Scientist: How does an antibody grip a surface where lysines and arginines sit among acidic residues and exposed aromatic rings? That is the problem at this site on a Streptomyces MmcQ/YjbR family DNA-binding protein.

The target is: MSASGDRLQDTARRAALALPDVSHGYPFTPGLDVYKVAGKVFLIVTDDPDEQIITVKCEPEHARAHVRGYASITPGRYLDKRHWISLGPGPGITERLITDAVEDSYDLVAERLPRPAPRVRRARRRRVVPEPPADPRRLRQGQ

The starting Fv, numbered sequentially along each chain, is: VH: EVQLVESGGGLVQPGGSLRLSCAASGFTFSDYWMSWVRQAPGKGLEWVSVITLSGSAYYADSVKGRFTISRHNSKNTLYLQMNSLRAEDTAVYYCARDIFTFGVWGQGTTVTVSS VL: DIVMTQSPSFLSASVGDRVTITCRASQGVDDDFFAWYQQKPGKAPKLLIYAADILESGVPSRFSGSGSGTEFTLTISSLQPEDFATYYCQQAYGFPSLTFGQGTKLEIK

Co-folded model of the target and the binder:
Amino acid sequence: MSASGDRLQDTARRAALALPDVSHGYPFTPGLDVYKVAGKVFLIVTDDPDEQIITVKCEPEHARAHVRGYASITPGRYLDKRHWISLGPGPGITERLITDAVEDSYDLVAERLPRPAPRVRRARRRRVVPEPPADPRRLRQGQ
Amino acid sequence: EVQLVESGGGLVQPGGSLRLSCAASGFTFSDYWMSWVRQAPGKGLEWVSVITLSGSAYYADSVKGRFTISRHNSKNTLYLQMNSLRAEDTAVYYCARDIFTFGVWGQGTTVTVSS
Amino acid sequence: DIVMTQSPSFLSASVGDRVTITCRASQGVDDDFFAWYQQKPGKAPKLLIYAADILESGVPSRFSGSGSGTEFTLTISSLQPEDFATYYCQQAYGFPSLTFGQGTKLEIK
Repeated sequence: MSASGDRLQDTARRAALALPDVSHGYPFTPGLDVYKVAGKVFLIVTDDPDEQIITVKCEPEHARAHVRGYASITPGRYLDKRHWISLGPGPGITERLITDAVEDSYDLVAERLPRPAPRVRRARRRRVVPEPPADPRRLRQGQ
Repeated sequence: EVQLVESGGGLVQPGGSLRLSCAASGFTFSDYWMSWVRQAPGKGLEWVSVITLSGSAYYADSVKGRFTISRHNSKNTLYLQMNSLRAEDTAVYYCARDIFTFGVWGQGTTVTVSS
Repeated sequence: DIVMTQSPSFLSASVGDRVTITCRASQGVDDDFFAWYQQKPGKAPKLLIYAADILESGVPSRFSGSGSGTEFTLTISSLQPEDFATYYCQQAYGFPSLTFGQGTKLEIK
């Protein structure tokens, strides 16, 4: 358990709870705090001191870019590896990146609702995957 | 090549015990939650148990208290200790990778609980 | 528990036919937690479709999935000889109540 892992997960929780119509709880296991909009999952916070990650939905091309660009981002731990990524604490994992990842996931899930939902984001489409830092540790690190 | 291979099935009397093993290869075993899924003869599929990366375990109600899932990460091996076996535990037991969607399955090992 | 009920339980069809199998959940299911499997006798299940509508790698494009909430469908657009098998739907939304449908056996007519 680390302070940077705690900050990552707290940031993700705050970002999720700031969004409209969000509920959360532990519907699967005690170790997975699951955030939903209209019954659809958009964020999983792993409550495991040995695995302080978050998991979010991501467009496949953006998912591949994140995994390629950040040592602490891996294909989704729990769901399909193409549309989900897991973020752990590490180089380049800023509060802005975490917040953007959570909000983008929410937007993806909200776009699949049965009727048009009001747009709740104004600038989210500017979250093109940032050019990753030049980090030789882009190889997978143990999580 | 990603592969899961189960072993340890057999014939056992009610009240007996068996330990199943699942050998994993072709992927980083320690990065995945691992599950057991079973199928009784002529019946559908039933999820049995999952183990997390840190070794925490979760069970279907039908086996809770009798079965224990475990893993040995350095040996790339998943285990299922089955105690107090009942006739309704008769099934093919599969190990499967992950918890929500099972893309990788073993071939299965057969457990028969009969007098 | 979320009960998954498949319809029909048995289906007889000819090569070339369009086949549709329905899975109904007793309560709403997030489609990201819904999958379809194919199983041939003596073999492990094989994942066909995950997240309700996404084909698993290597699965032929004649397979497709659709649906959300309480009703999901698997469609085979032009049945091939190798498609005669048993098909299962599965949900993981209600974990630890992870459940499969009872199965649909697809037979040669």

Colleague: Charges need partners, and nonpolar surfaces need cover. Every complex we discuss is a computed model, so the binding outcomes are predictions rather than measurements. Each step is compared with the reference, the best design so far.

Scientist: Should light D31P+Y50H go into the affinity-maturation round?

Colleague: No; it is predicted to undermine binding. In the reference, light D31 in CDR-L1 forms salt bridges with target K40 and R112, while light framework Y50 rests against target D80. The variant has no reliable placement. Proline removes a charge and restricts the backbone, but either substitution could be responsible.

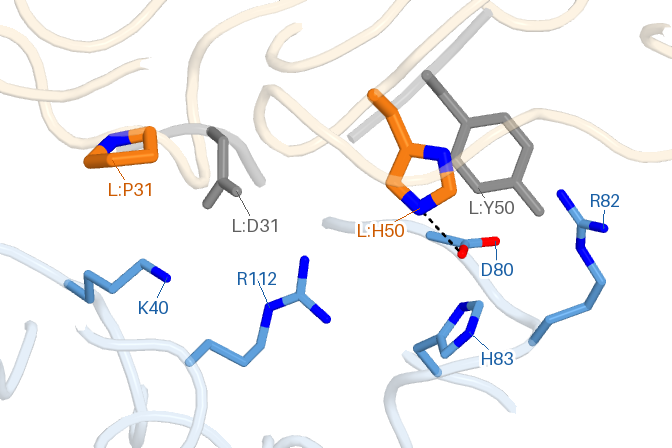
Light D31P+Y50H is shown with target K40, D80 and R112, with old side chains gray, new ones orange and target residues blue. Throughout, dashed lines are the polar contacts of just the one model drawn; the description keeps to bonds found in a majority of the models.

Scientist: Light D30F: good idea or bad idea for binding?

Colleague: Bad idea; predicted binding drops sharply. Light D30 in CDR-L1 lies against target K40 and hydrogen-bonds to the backbone of target V41. Phenylalanine cannot make that bond and may be too bulky, though the variant's own contacts are uncertain.

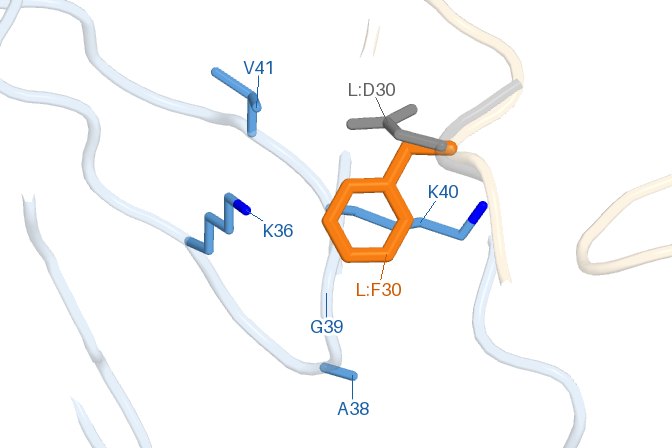
Light D30F is overlaid on the reference pose near target K36, K40 and V41.

Scientist: Would light D32M bind less well than the reference?

Colleague: Yes, less well, by prediction. Light D32, also in CDR-L1, pairs with target K57 and leans on target W84. No dependable pose emerges with methionine, which could plausibly cover the ring but cannot balance the lysine's charge.

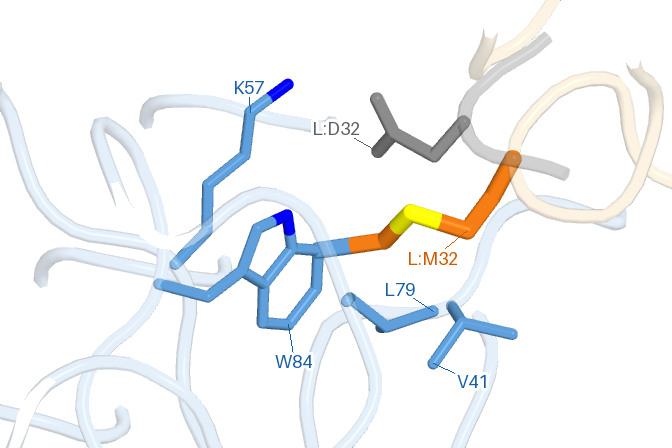
Light D32M appears with target V41, K57, L79 and W84.

Scientist: Would light D31Q+S57Y be a stronger or a weaker candidate?

Colleague: Weaker, the model suggests. Glutamine is polar but lacks the charge that light D31 offers target K40 and R112. Light S57 in CDR-L2 has no consistent contact to lose, so I suspect the missing charge. However, the substitutions come together, and the new arrangement is unresolved.

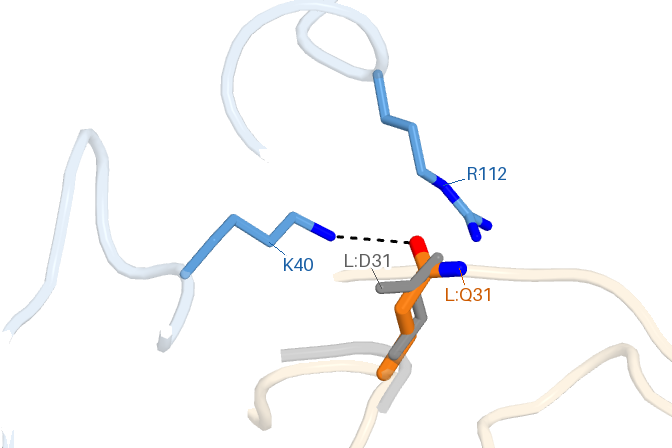
Light D31Q is drawn beside target K40 and R112.

Scientist: Is light D31G deleterious to binding?

Colleague: Yes, it is predicted to be deleterious. Here position 31 changes alone, and the complex again cannot be placed reliably. That supports a role for the salt bridges to target K40 and R112, although glycine may also loosen the loop.

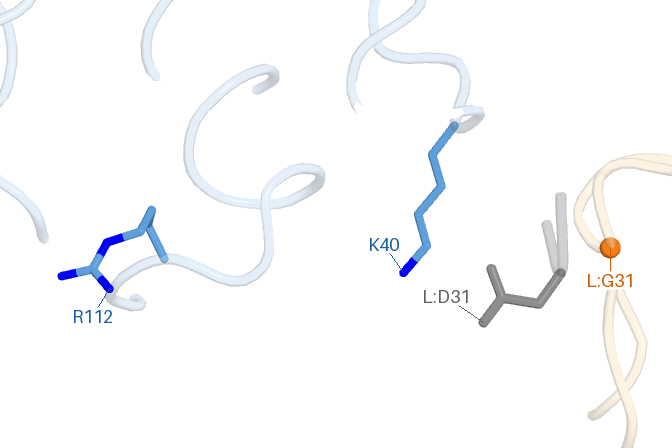
Light D31G is shown with target K40 and R112.

Scientist: Should heavy Y58F + light L55Q go into the maturation round?

Colleague: Yes; it boosts predicted binding greatly and becomes the reference. Heavy Y58 in CDR-H2 sits against target T29 and P30; phenylalanine keeps those contacts and adds target G31. Light L55 in CDR-L2 grazes target R82, whereas glutamine has no lasting contact.

Elsewhere, hydrogen bonds appear from the heavy D31 backbone to target R77, heavy W33 to target E51 and heavy T52 to target D48. Heavy Y32 leaves target K81, and heavy L53 leaves target R77. Dropping the hydroxyl may let the ring settle more snugly, but this step cannot separate the substitutions.

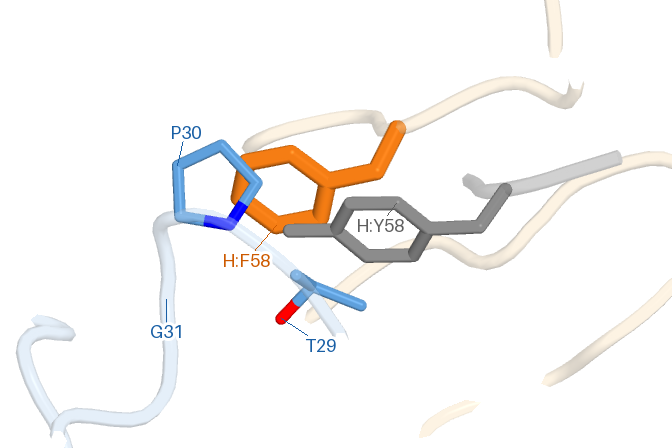
Heavy Y58F appears beside target T29, P30 and G31.

Scientist: And light Y50N, good idea or bad?

Colleague: Good idea; predicted affinity rises, and this becomes the reference. Tyrosine presses against target D80, while asparagine only brushes it. Light I54 now packs against that aspartate, heavy W33 reaches target T29, and light D31 regains its starting salt bridge with target R112. Heavy-chain hydrogen bonds to target E51 and D48 are lost. A smaller residue may give its neighbors room to settle.

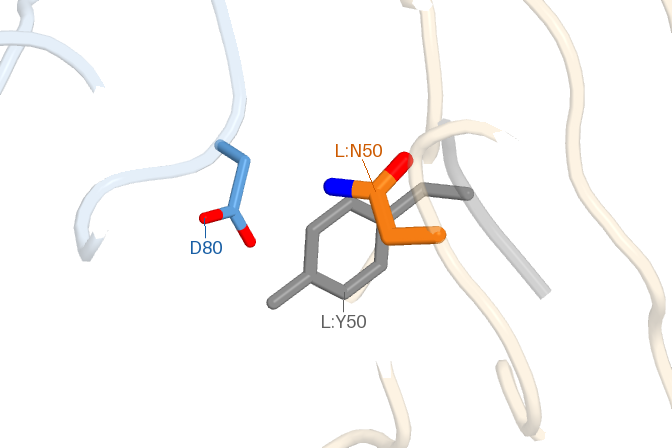
Light Y50N is drawn with target D80.

Scientist: Would light D32W+F95I bind less well than the reference?

Colleague: Yes, far less well in the model. Tryptophan touches target K57, D80, H83 and W84 but forfeits the salt bridge to K57. In CDR-L3, light F95 covers target F28 and T29, whereas isoleucine merely skims target P27. The pose shifts, restoring heavy-chain hydrogen bonds to target E51 and D48 while losing other packing against target F28, T29 and H83. Lost charge and lost aromatic cover could both contribute.

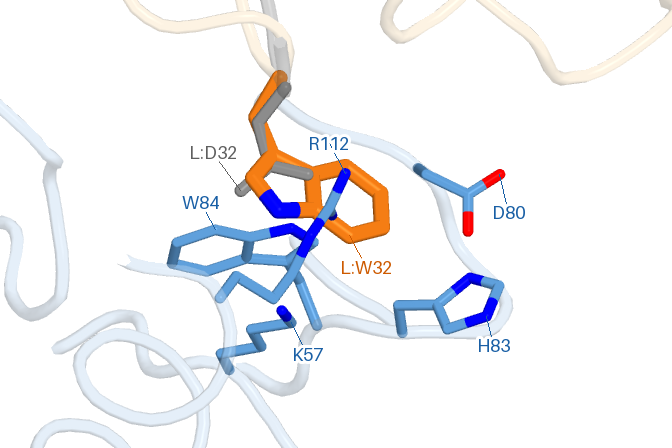
Light D32W is shown among target K57, D80, H83 and W84.

Scientist: Is light D31N+D32E a stronger or a weaker candidate?

Colleague: Weaker, according to the prediction. Light E32 keeps the salt bridge with target K57, packs against target L79 and W84, and hydrogen-bonds to that tryptophan. Light N31 loses the bridges to target K40 and R112, scarcely reaching K40. Position 31 is the likelier cause, though glutamate is never tried alone.

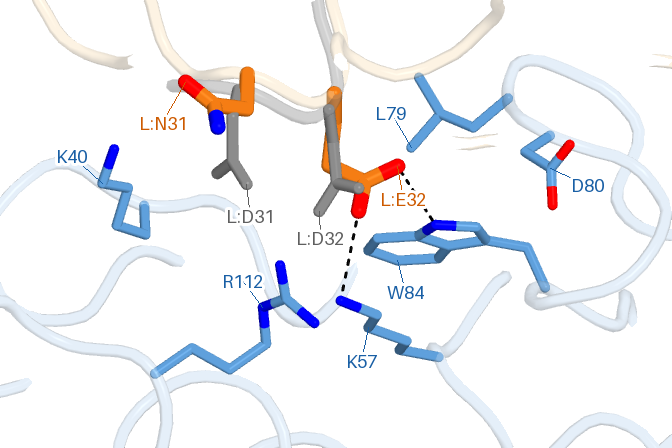
Light D31N+D32E appears with target K40, K57, W84 and R112.

Scientist: Is heavy F58Y + light F33T deleterious?

Colleague: Yes, severely so for predicted binding. Heavy F58, against target T29 and P30, regains its hydroxyl. Light F33 in CDR-L1 nestles among target F28, V41 and L79, a nonpolar patch that threonine is probably too small to cover. With paired substitutions and no trustworthy pose, the loss cannot be apportioned.

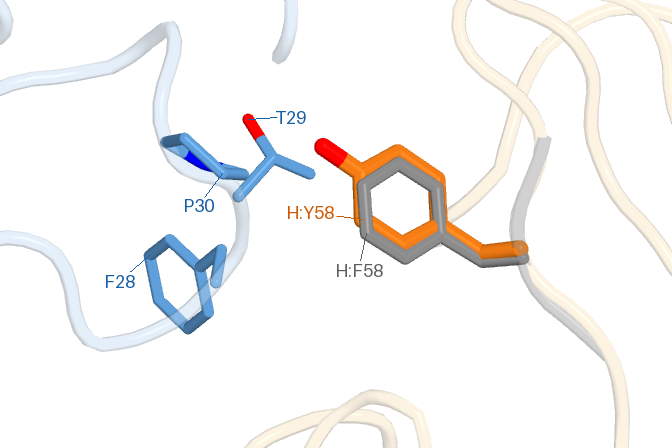
Heavy F58Y is overlaid on the reference pose beside target F28, T29 and P30.

Scientist: Should heavy F100Y go into the maturation round?

Colleague: No; it is expected to undermine binding badly. Heavy F100 in CDR-H3 contacts target F28, Y78 and L79. Tyrosine trades F28 for target L32, the pose moves, and light F33 also loses F28. Heavy-chain hydrogen bonds to target E51 and D48 return without compensating. The hydroxyl probably fits poorly in these nonpolar surroundings.

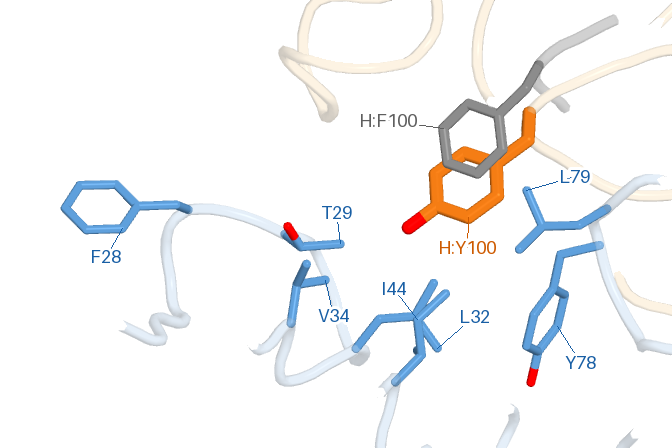
Heavy F100Y is drawn among target F28, L32, Y78 and L79.

Scientist: Heavy T52N: good idea or bad idea?

Colleague: Good idea; computed affinity rises, making this the reference. Heavy T52 in CDR-H2 has no stable contact, and asparagine just brushes target D48. Its amide may suit that polar edge, but so faint a contact does not really explain the gain.

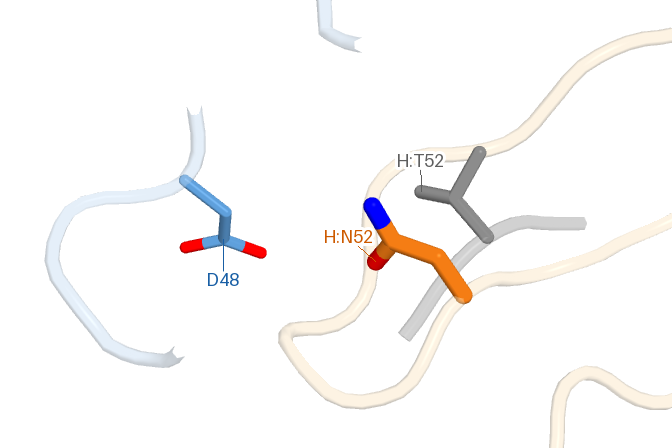
Heavy T52N is shown with target D48.

Scientist: Would light D31W+I54Y bind less well than the reference?

Colleague: Yes, it is predicted to bind much less well. Tryptophan rests on target R112, giving up the salt bridges to it and target K40. In CDR-L2, light I54 packs against target D80 and H83, while tyrosine meets target R82 instead. Heavy D98 loses its salt bridge with target K81, heavy F100 leaves target F28, and heavy W33 leaves target T29. Hydrogen bonds form to target E51 and D48, but apparently cannot offset this disruption, which either substitution might cause.

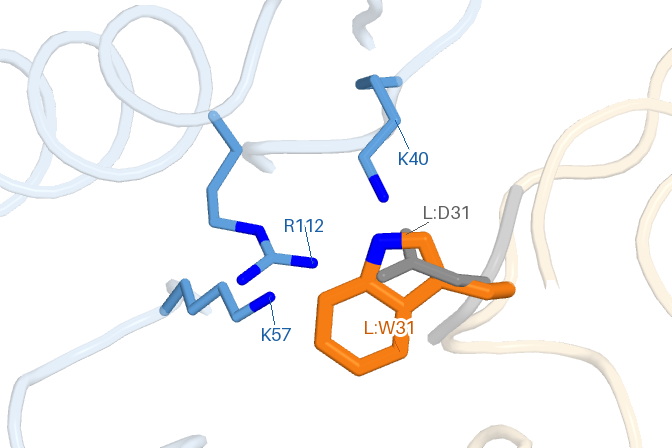
Light D31W appears with target K40, K57 and R112.

Scientist: Would light Q55L be a stronger or a weaker candidate?

Colleague: Neither; predicted binding seems equivalent, so the reference keeps glutamine. Both residues hydrogen-bond to target R82 through their own backbone, which may explain why the side chain matters little. This reversion suggests that heavy Y58F drives the earlier paired gain, although the background has since changed.

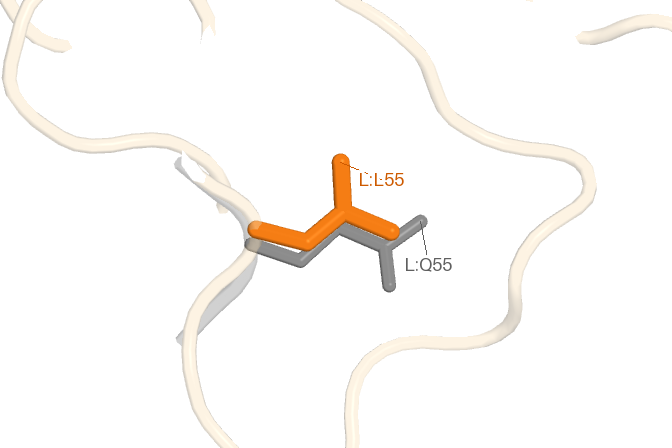
Light Q55L is shown with no target residue near enough to draw.

Scientist: Which design comes out best overall?

Colleague: The one carrying heavy T52N+Y58F and light Y50N+L55Q. It is predicted to bind far better than the start, with a confidently modelled interface.

Its sequence is: VH: EVQLVESGGGLVQPGGSLRLSCAASGFTFSDYWMSWVRQAPGKGLEWVSVINLSGSAFYADSVKGRFTISRHNSKNTLYLQMNSLRAEDTAVYYCARDIFTFGVWGQGTTVTVSS VL: DIVMTQSPSFLSASVGDRVTITCRASQGVDDDFFAWYQQKPGKAPKLLINAADIQESGVPSRFSGSGSGTEFTLTISSLQPEDFATYYCQQAYGFPSLTFGQGTKLEIK

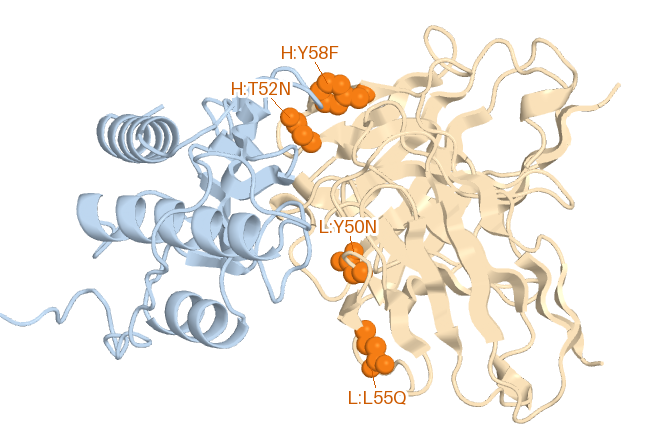
The whole final complex shows the target in pale blue, the binder in pale orange and the substituted side chains as orange spheres.

Scientist: So what does this target want from a binder?

Colleague: The predictions favor an acidic CDR-L1: light D30 against target K40 and the V41 backbone, light D31 bridging target K40 and R112, and light D32 pairing with target K57. Light D53 and heavy D98 add salt bridges to target R112 and K81, respectively, and light Y93 hydrogen-bonds to target K36.

They also favor aromatic cover, with heavy W33, F58 and F100 and light F33 and F95 spread over target F28, T29, P30, Y78 and L79. Compact, polar asparagine suits heavy 52, near target D48, and light 50, which hydrogen-bonds to target D80 in the final model.

They argue against removing the CDR-L1 charges or adding a hydroxyl at heavy 100. Shrinking light F33 or F95 looks risky too, though that evidence comes only from paired substitutions. Extra hydrogen bonds to target D48 and E51 are a poor guide, since they accompany both predicted gains and large predicted losses.